# Side-chain changes in a nanobody against a bacterial antidote protein

The binding site on this bacterial putative addiction module antidote protein mixes acidic, aromatic and aliphatic side chains across helices and loops. A binder must cover nonpolar surface while compensating any charged groups that it takes out of water.

Target sequence: MAIKTKPFDIAEHLNTPEDIREFLKEAADTGDEVDFIHALNTAARAKGMSEVAREAGVTRASLYKSLADGGNPNFTTVSKVAKALGCKLSVA

Starting nanobody (VHH): QLQLVESGGGLVQAGGSLRLSCTASGSYIGMGWFRQGPGKEREFVAYISRSGSRTYYADSVKGRFTISRDNAKNTLYLQMNSLKSEDTAVYYCAAIGGSGYNFDVWGKGTRVTVSS

Here is the predicted structure of the unmutated complex.
């Protein structure tokens, strides 16, 4: 079901490293890995896909593919992207 | 699966106030309110993050509308003050659910009519 809306893009509102960290924390708290991958995409768009790719040590094309809808990045990619976004993955 | 049910719409005089509620069942990253006035496209009104720490408002409602949530009740609120005839619309509760990119779960809407 597609509902036509006036655009709202959460990436445009993630203006500081703290905004990005909180957004990713909130996505992680859902407990759904697909939600987290999609949130990484959103946060990467907020910071800049080219910059994130460079800092994560992947090509921009590879980053796009990994974080796209239906993407399935390996843990190494997820970890490097999270670090590039100013986050540290941990277990509690 | 995430479901949203709005309530609280009605008829109110210009300058008055109204509070909308939206009860959520399920997980989400963030929630918001949109509205669709007669003959207009649906437009963004307000957003609140899952933790409640981040809120954003459309310029047209800043200072008049307040979004909040009650985590114990899994309920989203929109407090609308100083209502104007331009606020007349069907108000929709929406959530960023499984996609992570944009709002992908929508309620059925609740009608607000502001009379002059």
């Amino acid at each position: 079901m597609a509902i036509k809306t006036k655009p709202f893009d959460i990436a445009e509102h993630l203006n500081t490293p703290e905004d990005i960290r909180e957004f990713l924390k909130e996505a992680a708290d859902t407990g759904d890995e697909v939600d987290f991958i999609h949130a990484l995409n959103t946060a990467a768009r907020a910071k800049g896909m080219s910059e994130v790719a460079r800092e994560a040590g992947v090509t921009r094309a590879s980053l796009y593919k990994s974080l796209a809808d239906g993407g399935n990045p390996n843990f190494t990619t997820v970890s490097k992207v999270a670090k590039a976004l100013g986050c540290k993955l941990s277990v509690a | 699966q995430l479901q949203l049910v709005e309530s609280g719409g009605g008829l109110v005089q210009a300058g008055g106030s109204l509070r909308l509620s939206c009860t959520a069942s399920g997980s989400y990253i963030g929630m918001g309110w949109f509205r669709q006035g007669p003959g207009k496209e649906r437009e963004f009104v307000a957003y609140i993050s899952r933790s409640g720490s981040r809120t954003y408002y459309a310029d047209s409602v800043k200072g008049r509308f307040t979004i909040s949530r009650d985590n114990a009740k899994n309920t989203l609120y929109l407090q609308m003050n100083s209502l104007k005839s331009e606020d007349t619309a069907v108000y929709y509760c929406a959530a960023i659910g499984g996609s992570g990119y944009n709002f992908d779960v929508w309620g059925k809407g609740t009608r607000v009519t502001v009379s002059s």

All structures, and every gain, loss or tie described here, are computed rather than measured. Each mutant is built on and compared with the reference, the best design so far. Numbering is sequential along each chain and follows no antibody scheme.

## S53G

Binder Ser53, in the CDR2 loop, only grazes target Glu22 and Glu26. The mutant is predicted to bind about as well as the reference and is not kept. Glycine makes no steady contact, suggesting that the serine contributes little here.

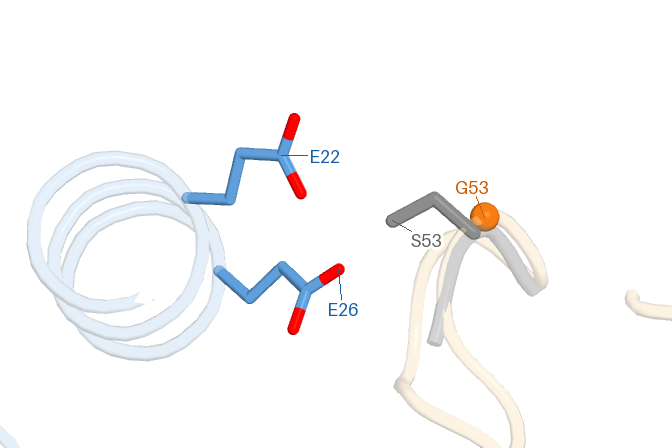
S53G near target Glu22 and Glu26, with the old side chain gray, the new one orange and target residues blue. In every panel, a dashed line is a polar contact in that particular model; the description keeps to bonds found in a majority of the models.

## G98L and Y101Q

In CDR3, the binder's Gly98 backbone hydrogen-bonds to target His38, while Tyr101 contacts target His38, Asn41, Leu67 and Asp69. Predicted binding is essentially unchanged, and the reference stays. The mutant cannot be placed reliably, so its contacts offer no explanation.

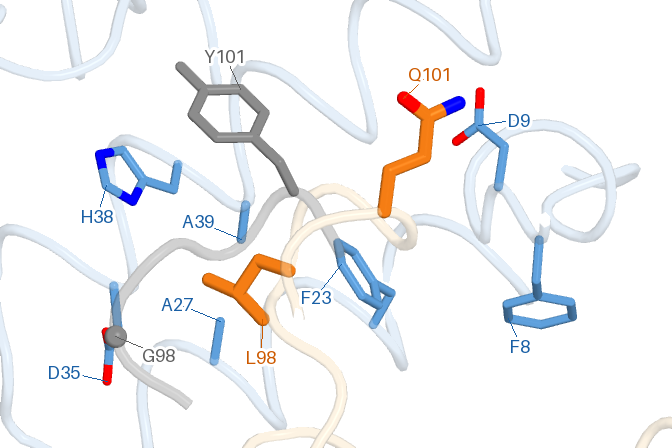
G98L and Y101Q, overlaid on the earlier pose, near target Phe23, Asp35 and His38.

## I29L

Binder Ile29, in CDR1, rests against target Phe23 and Ala27. Leucine is predicted to bind similarly and is not adopted. Its pose is too uncertain to interpret.

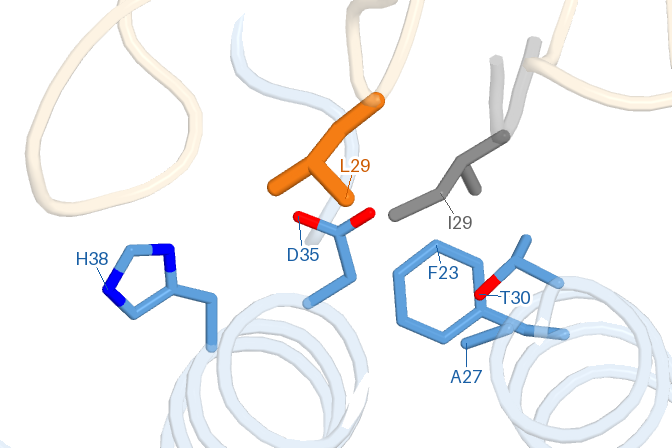
I29L near target Phe23 and Ala27.

## I29K

Lysine replaces the same isoleucine beside target Phe23 and Ala27. This mutant is predicted to bind better and becomes the reference. Lys29 forms a salt bridge with target Asp35, and the charge pairing probably outweighs the lost nonpolar contact. Other contacts also shift, including a new hydrogen bond from binder Arg42 to target Thr5.

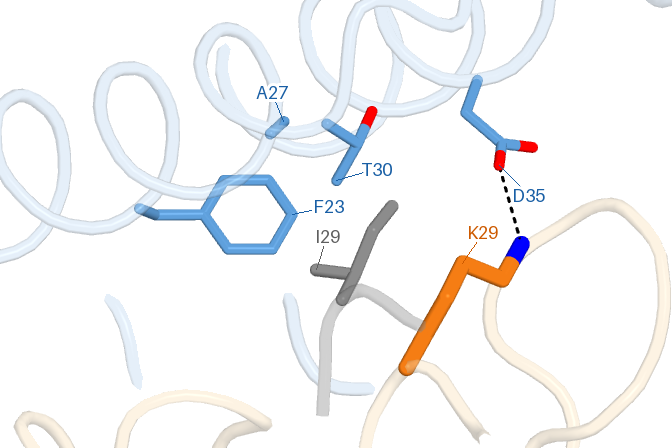
I29K near target Phe23, Ala27 and Asp35.

## F103L

Binder Phe103, in CDR3, lies against target Phe8. With leucine, the design is predicted to bind worse. Leu103 still reaches Phe8, but framework contacts with target Ile3, Lys4 and Thr5 are lost. The ring may help seat this N-terminal stretch.

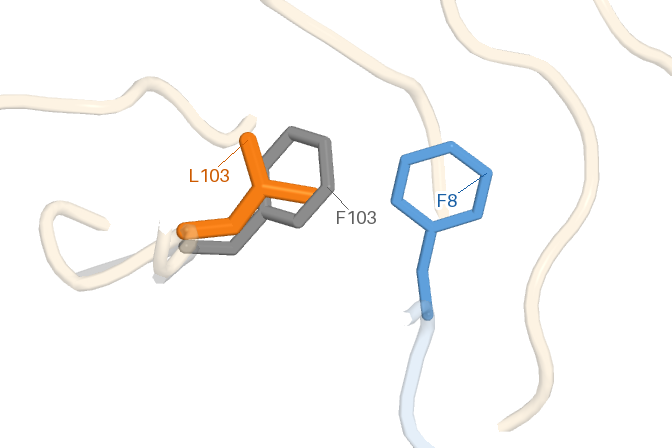
F103L beside target Phe8.

## S49G and Y56F

At either end of CDR2, binder Ser49 hydrogen-bonds to target Glu26 and binder Tyr56 touches target His13. The double mutant is predicted to bind worse. Phe56 contacts target Ile10 and His13, but Gly49 loses the hydrogen bond. Either missing hydroxyl could contribute.

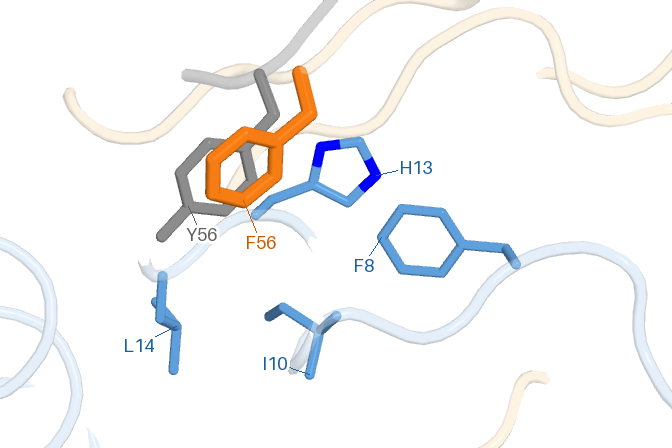
Y56F near target Ile10, His13 and Leu14.

## R54W

Binder Arg54, in CDR2, now leans on target Glu22. Tryptophan leaves predicted binding about level and is not retained. It touches target Ile10, His13 and Leu14 and hydrogen-bonds to Asp19, but lost packing by binder Tyr47 and Tyr101 may offset this.

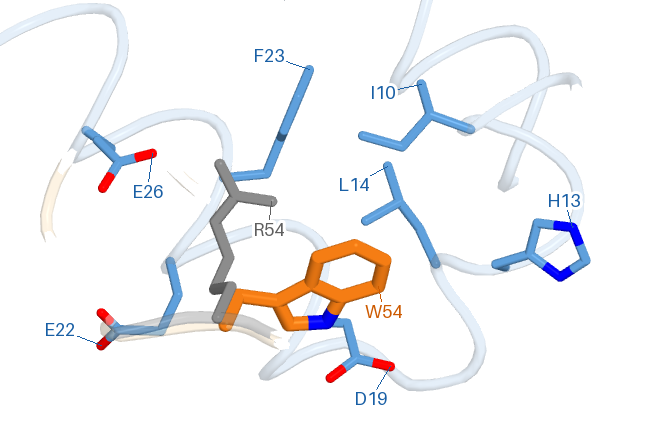
R54W near target Leu14, Asp19 and Glu22.

## R54L and Y101F

Binder Arg54 touches target Glu22, and binder Tyr101 now sits among target Ile10, Phe23, His38 and Ala39. The mutant is predicted to bind far better, and both mutations are carried forward. Leu54 lies along target Glu22, Phe23 and Glu26, while Phe101 keeps the tyrosine's partners. Better nonpolar coverage around Phe23 is a plausible cause, although neither mutation is tested alone.

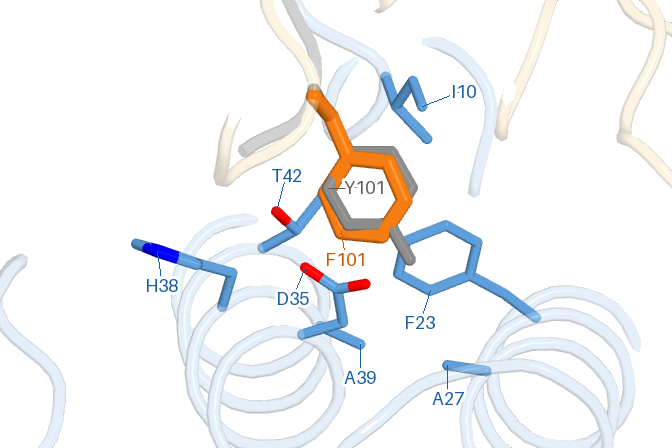
Y101F among target Ile10, Phe23, His38 and Ala39.

## L54F

Binder Leu54 spans target Glu22, Phe23 and Glu26. The phenylalanine mutant is predicted to bind far worse. Its ring settles by target Leu14 and Asp19, as tryptophan does, which suggests that aromatic groups fit poorly where leucine sits.

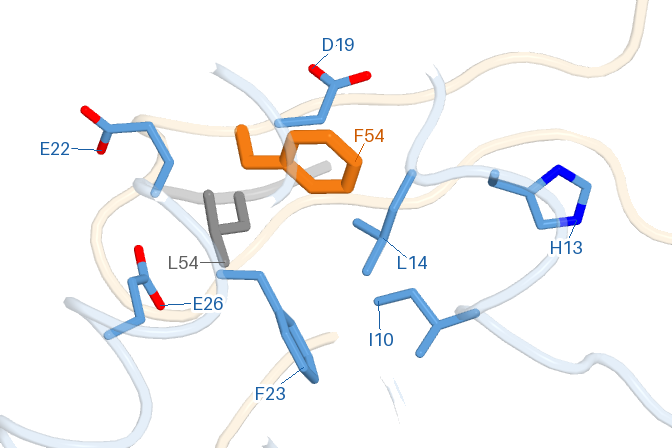
L54F near target Leu14, Asp19 and Phe23.

## S51T and G100R

Binder Ser51 hydrogen-bonds to target Glu26, and binder Gly100 skims target Asp35 and His38. Together the mutations give a design predicted to bind worse. Thr51 preserves the hydrogen bonds and Arg100 pairs with target Asp69, but framework contacts with target Lys4 and Lys6 are lost, perhaps outweighing the new salt bridge.

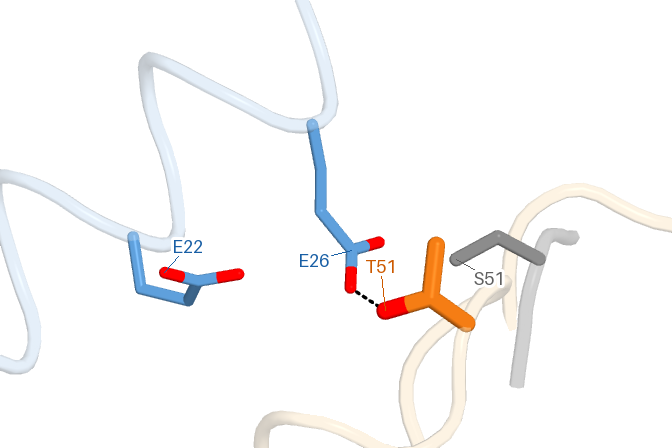
S51T beside target Glu22 and Glu26.

## G100P

Binder Gly100 has only glancing contact with target Asp35 and His38. The proline mutant is predicted to bind far worse. Pro100 scarcely reaches target His38 and Asp69, so direct contacts explain little. CDR3 may need a backbone shape that glycine adopts most easily.

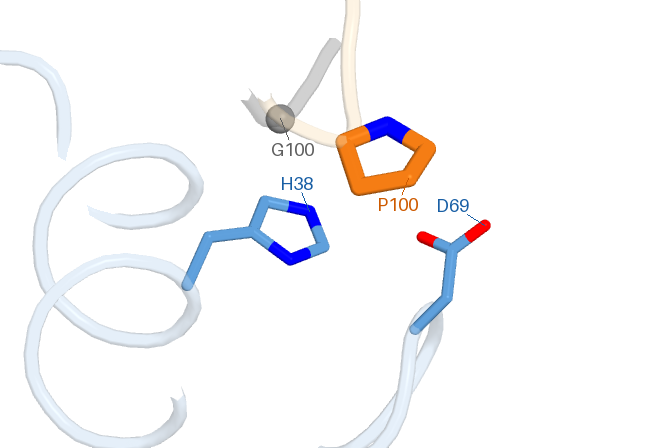
G100P near target His38 and Asp69.

## Y28S and S53R

Binder Tyr28, in CDR1, has no stable target contact, while binder Ser53 now hydrogen-bonds to target Glu26. The pair is predicted to bind better and joins the reference. Ser28 stays unengaged, and Arg53 forms salt bridges with target Glu26 and Asp29. Charge complementarity could explain the gain, but the two mutations are not separated.

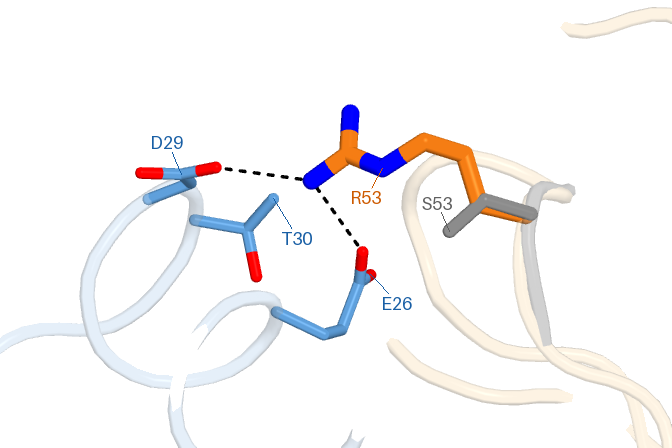
S53R near target Glu26, Asp29 and Thr30.

## S49G

Binder Ser49 rests against target Glu26 and hydrogen-bonds to it. With glycine, the nanobody is predicted to bind worse. Gly49 hardly meets Glu26, and binder Arg53 loses its salt bridges. The serine probably helps organize this polar network.

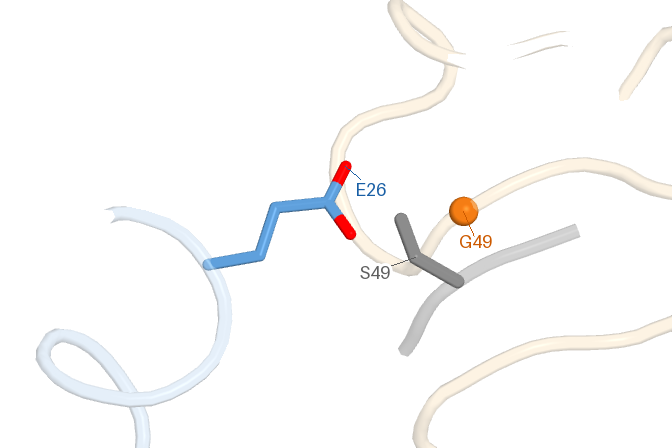
S49G beside target Glu26.

## S49R and G100L

Binder Ser49 engages target Glu26, whereas binder Gly100 merely brushes target Asp35 and His38. This combination is predicted to bind far worse. Arg49 pairs with Glu26 and Asp35, and Leu100 touches target Asp69. Binder Arg53 and Lys29 lose their bridges to those same acids, so Arg49 may compete with them, though losing glycine could also matter.

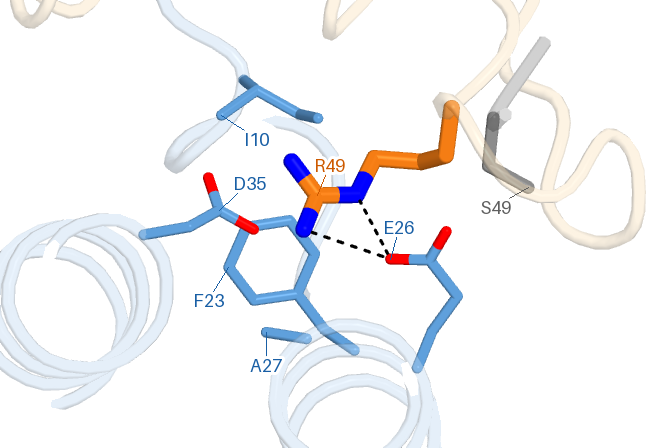
S49R near target Phe23, Glu26 and Asp35.

## R50Y and G100R

Binder Arg50 hydrogen-bonds to target Glu26 and the Thr30 backbone, while binder Gly100 lies loosely by target Asp35 and His38. Predicted binding is far worse. Tyr50 keeps its backbone bond to Glu26 but releases Thr30, and Arg100 again pairs with target Asp69. The cost could come from the lost Thr30 contact, a less flexible CDR3, or both.

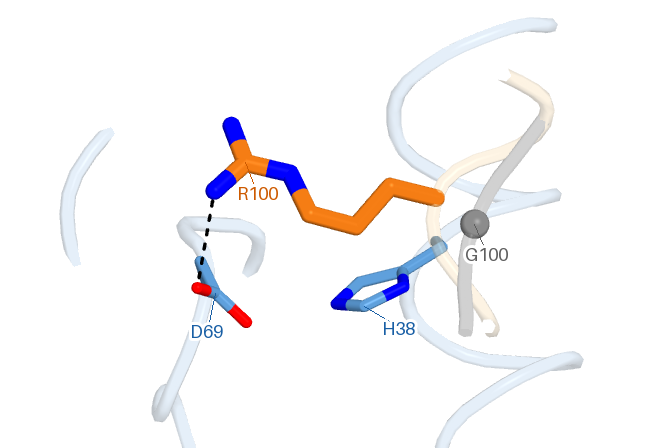
G100R near target His38 and Asp69.

## G100S and F103I

Binder Gly100 grazes target Asp35 and His38, and binder Phe103 meets target Phe8. The mutant is predicted to bind far worse. Ser100 adds little contact, Ile103 leaves Phe8, and binder Arg42 loses hydrogen bonds to target Lys4 and Thr5. This loosening resembles F103L, although either mutation may contribute.

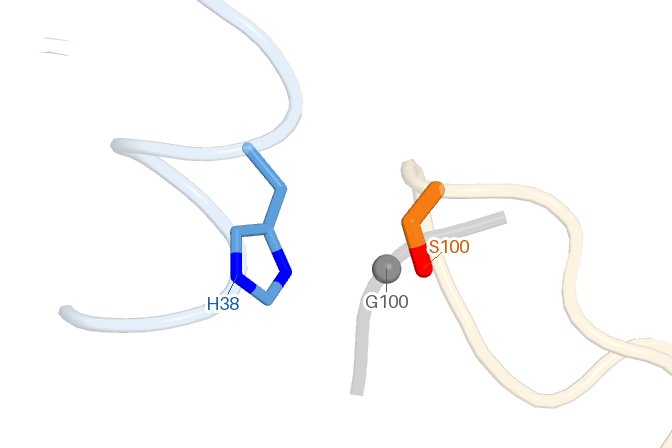
G100S beside target His38.

## Y47H and F101P

Binder Tyr47, just before CDR2, covers target Phe8 and Ile10; binder Phe101 contacts target Ile10, Phe23, His38 and Ala39. The resulting design is predicted to bind worse. His47 keeps the tyrosine's partners, but Pro101 retains only His38, plausibly leaving nonpolar surface uncovered.

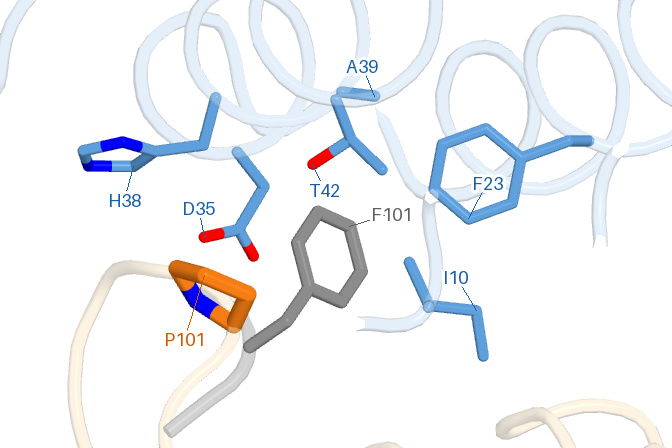
F101P near target Ile10, Phe23, His38 and Ala39.

## L54R and F101Y

These mutations restore starting residues at binder Leu54, beside target Glu22, Phe23 and Glu26, and at Phe101, which also touches Phe23. The revertant is predicted to bind far worse. Arg54 forms a salt bridge with target Asp19 and Tyr101 hydrogen-bonds to target Asp35, while binder Arg53 loses its bridge to Glu26. The new polar bonds may not repay the cost of shedding water.

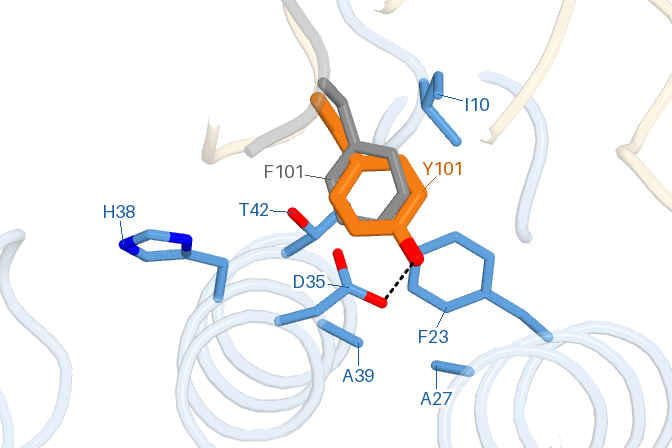
F101Y near target Phe23, Asp35 and His38.

## The final design: Y28S, I29K, S53R, R54L and Y101F

The best design overall carries these five mutations and is predicted to bind far better than the start, with a confidently modelled interface.

Final sequence: QLQLVESGGGLVQAGGSLRLSCTASGSSKGMGWFRQGPGKEREFVAYISRSGRLTYYADSVKGRFTISRDNAKNTLYLQMNSLKSEDTAVYYCAAIGGSGFNFDVWGKGTRVTVSS

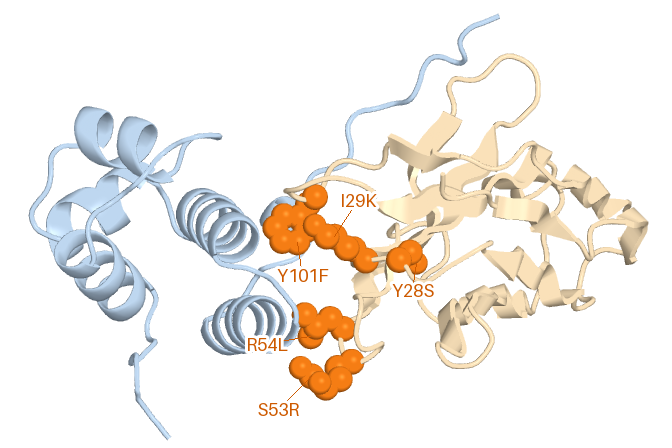
The final complex, with the target pale blue, the binder pale orange and side chains that differ from the start as orange spheres.

## What the target asks of a binder

The predictions favor a nonpolar center with well-placed positive charges around it. Binder Leu54 and Phe101 cover target Phe23, while Lys29 pairs with target Asp35 and Arg53 with target Glu26 and Asp29. Binder Ser49, Ser51 and the Arg50 backbone supply hydrogen bonds to Glu26, with the small hydroxyl side chain preferred at 49.

Toward the target's N-terminus, the models favor an aromatic ring at binder position 103, joining Phe34, Phe44 and Tyr47 around target Phe8. They also preserve the backbone pairing of binder Arg42 with target Lys4 and Lys6.

The predictions disfavor exchanging binder Leu54 for an aromatic residue, removing the rings at 101 or 103, and adding salt bridges at the expense of existing contacts. They also support keeping Gly100: every mutant that replaces it is predicted to bind worse, although only proline is tested alone.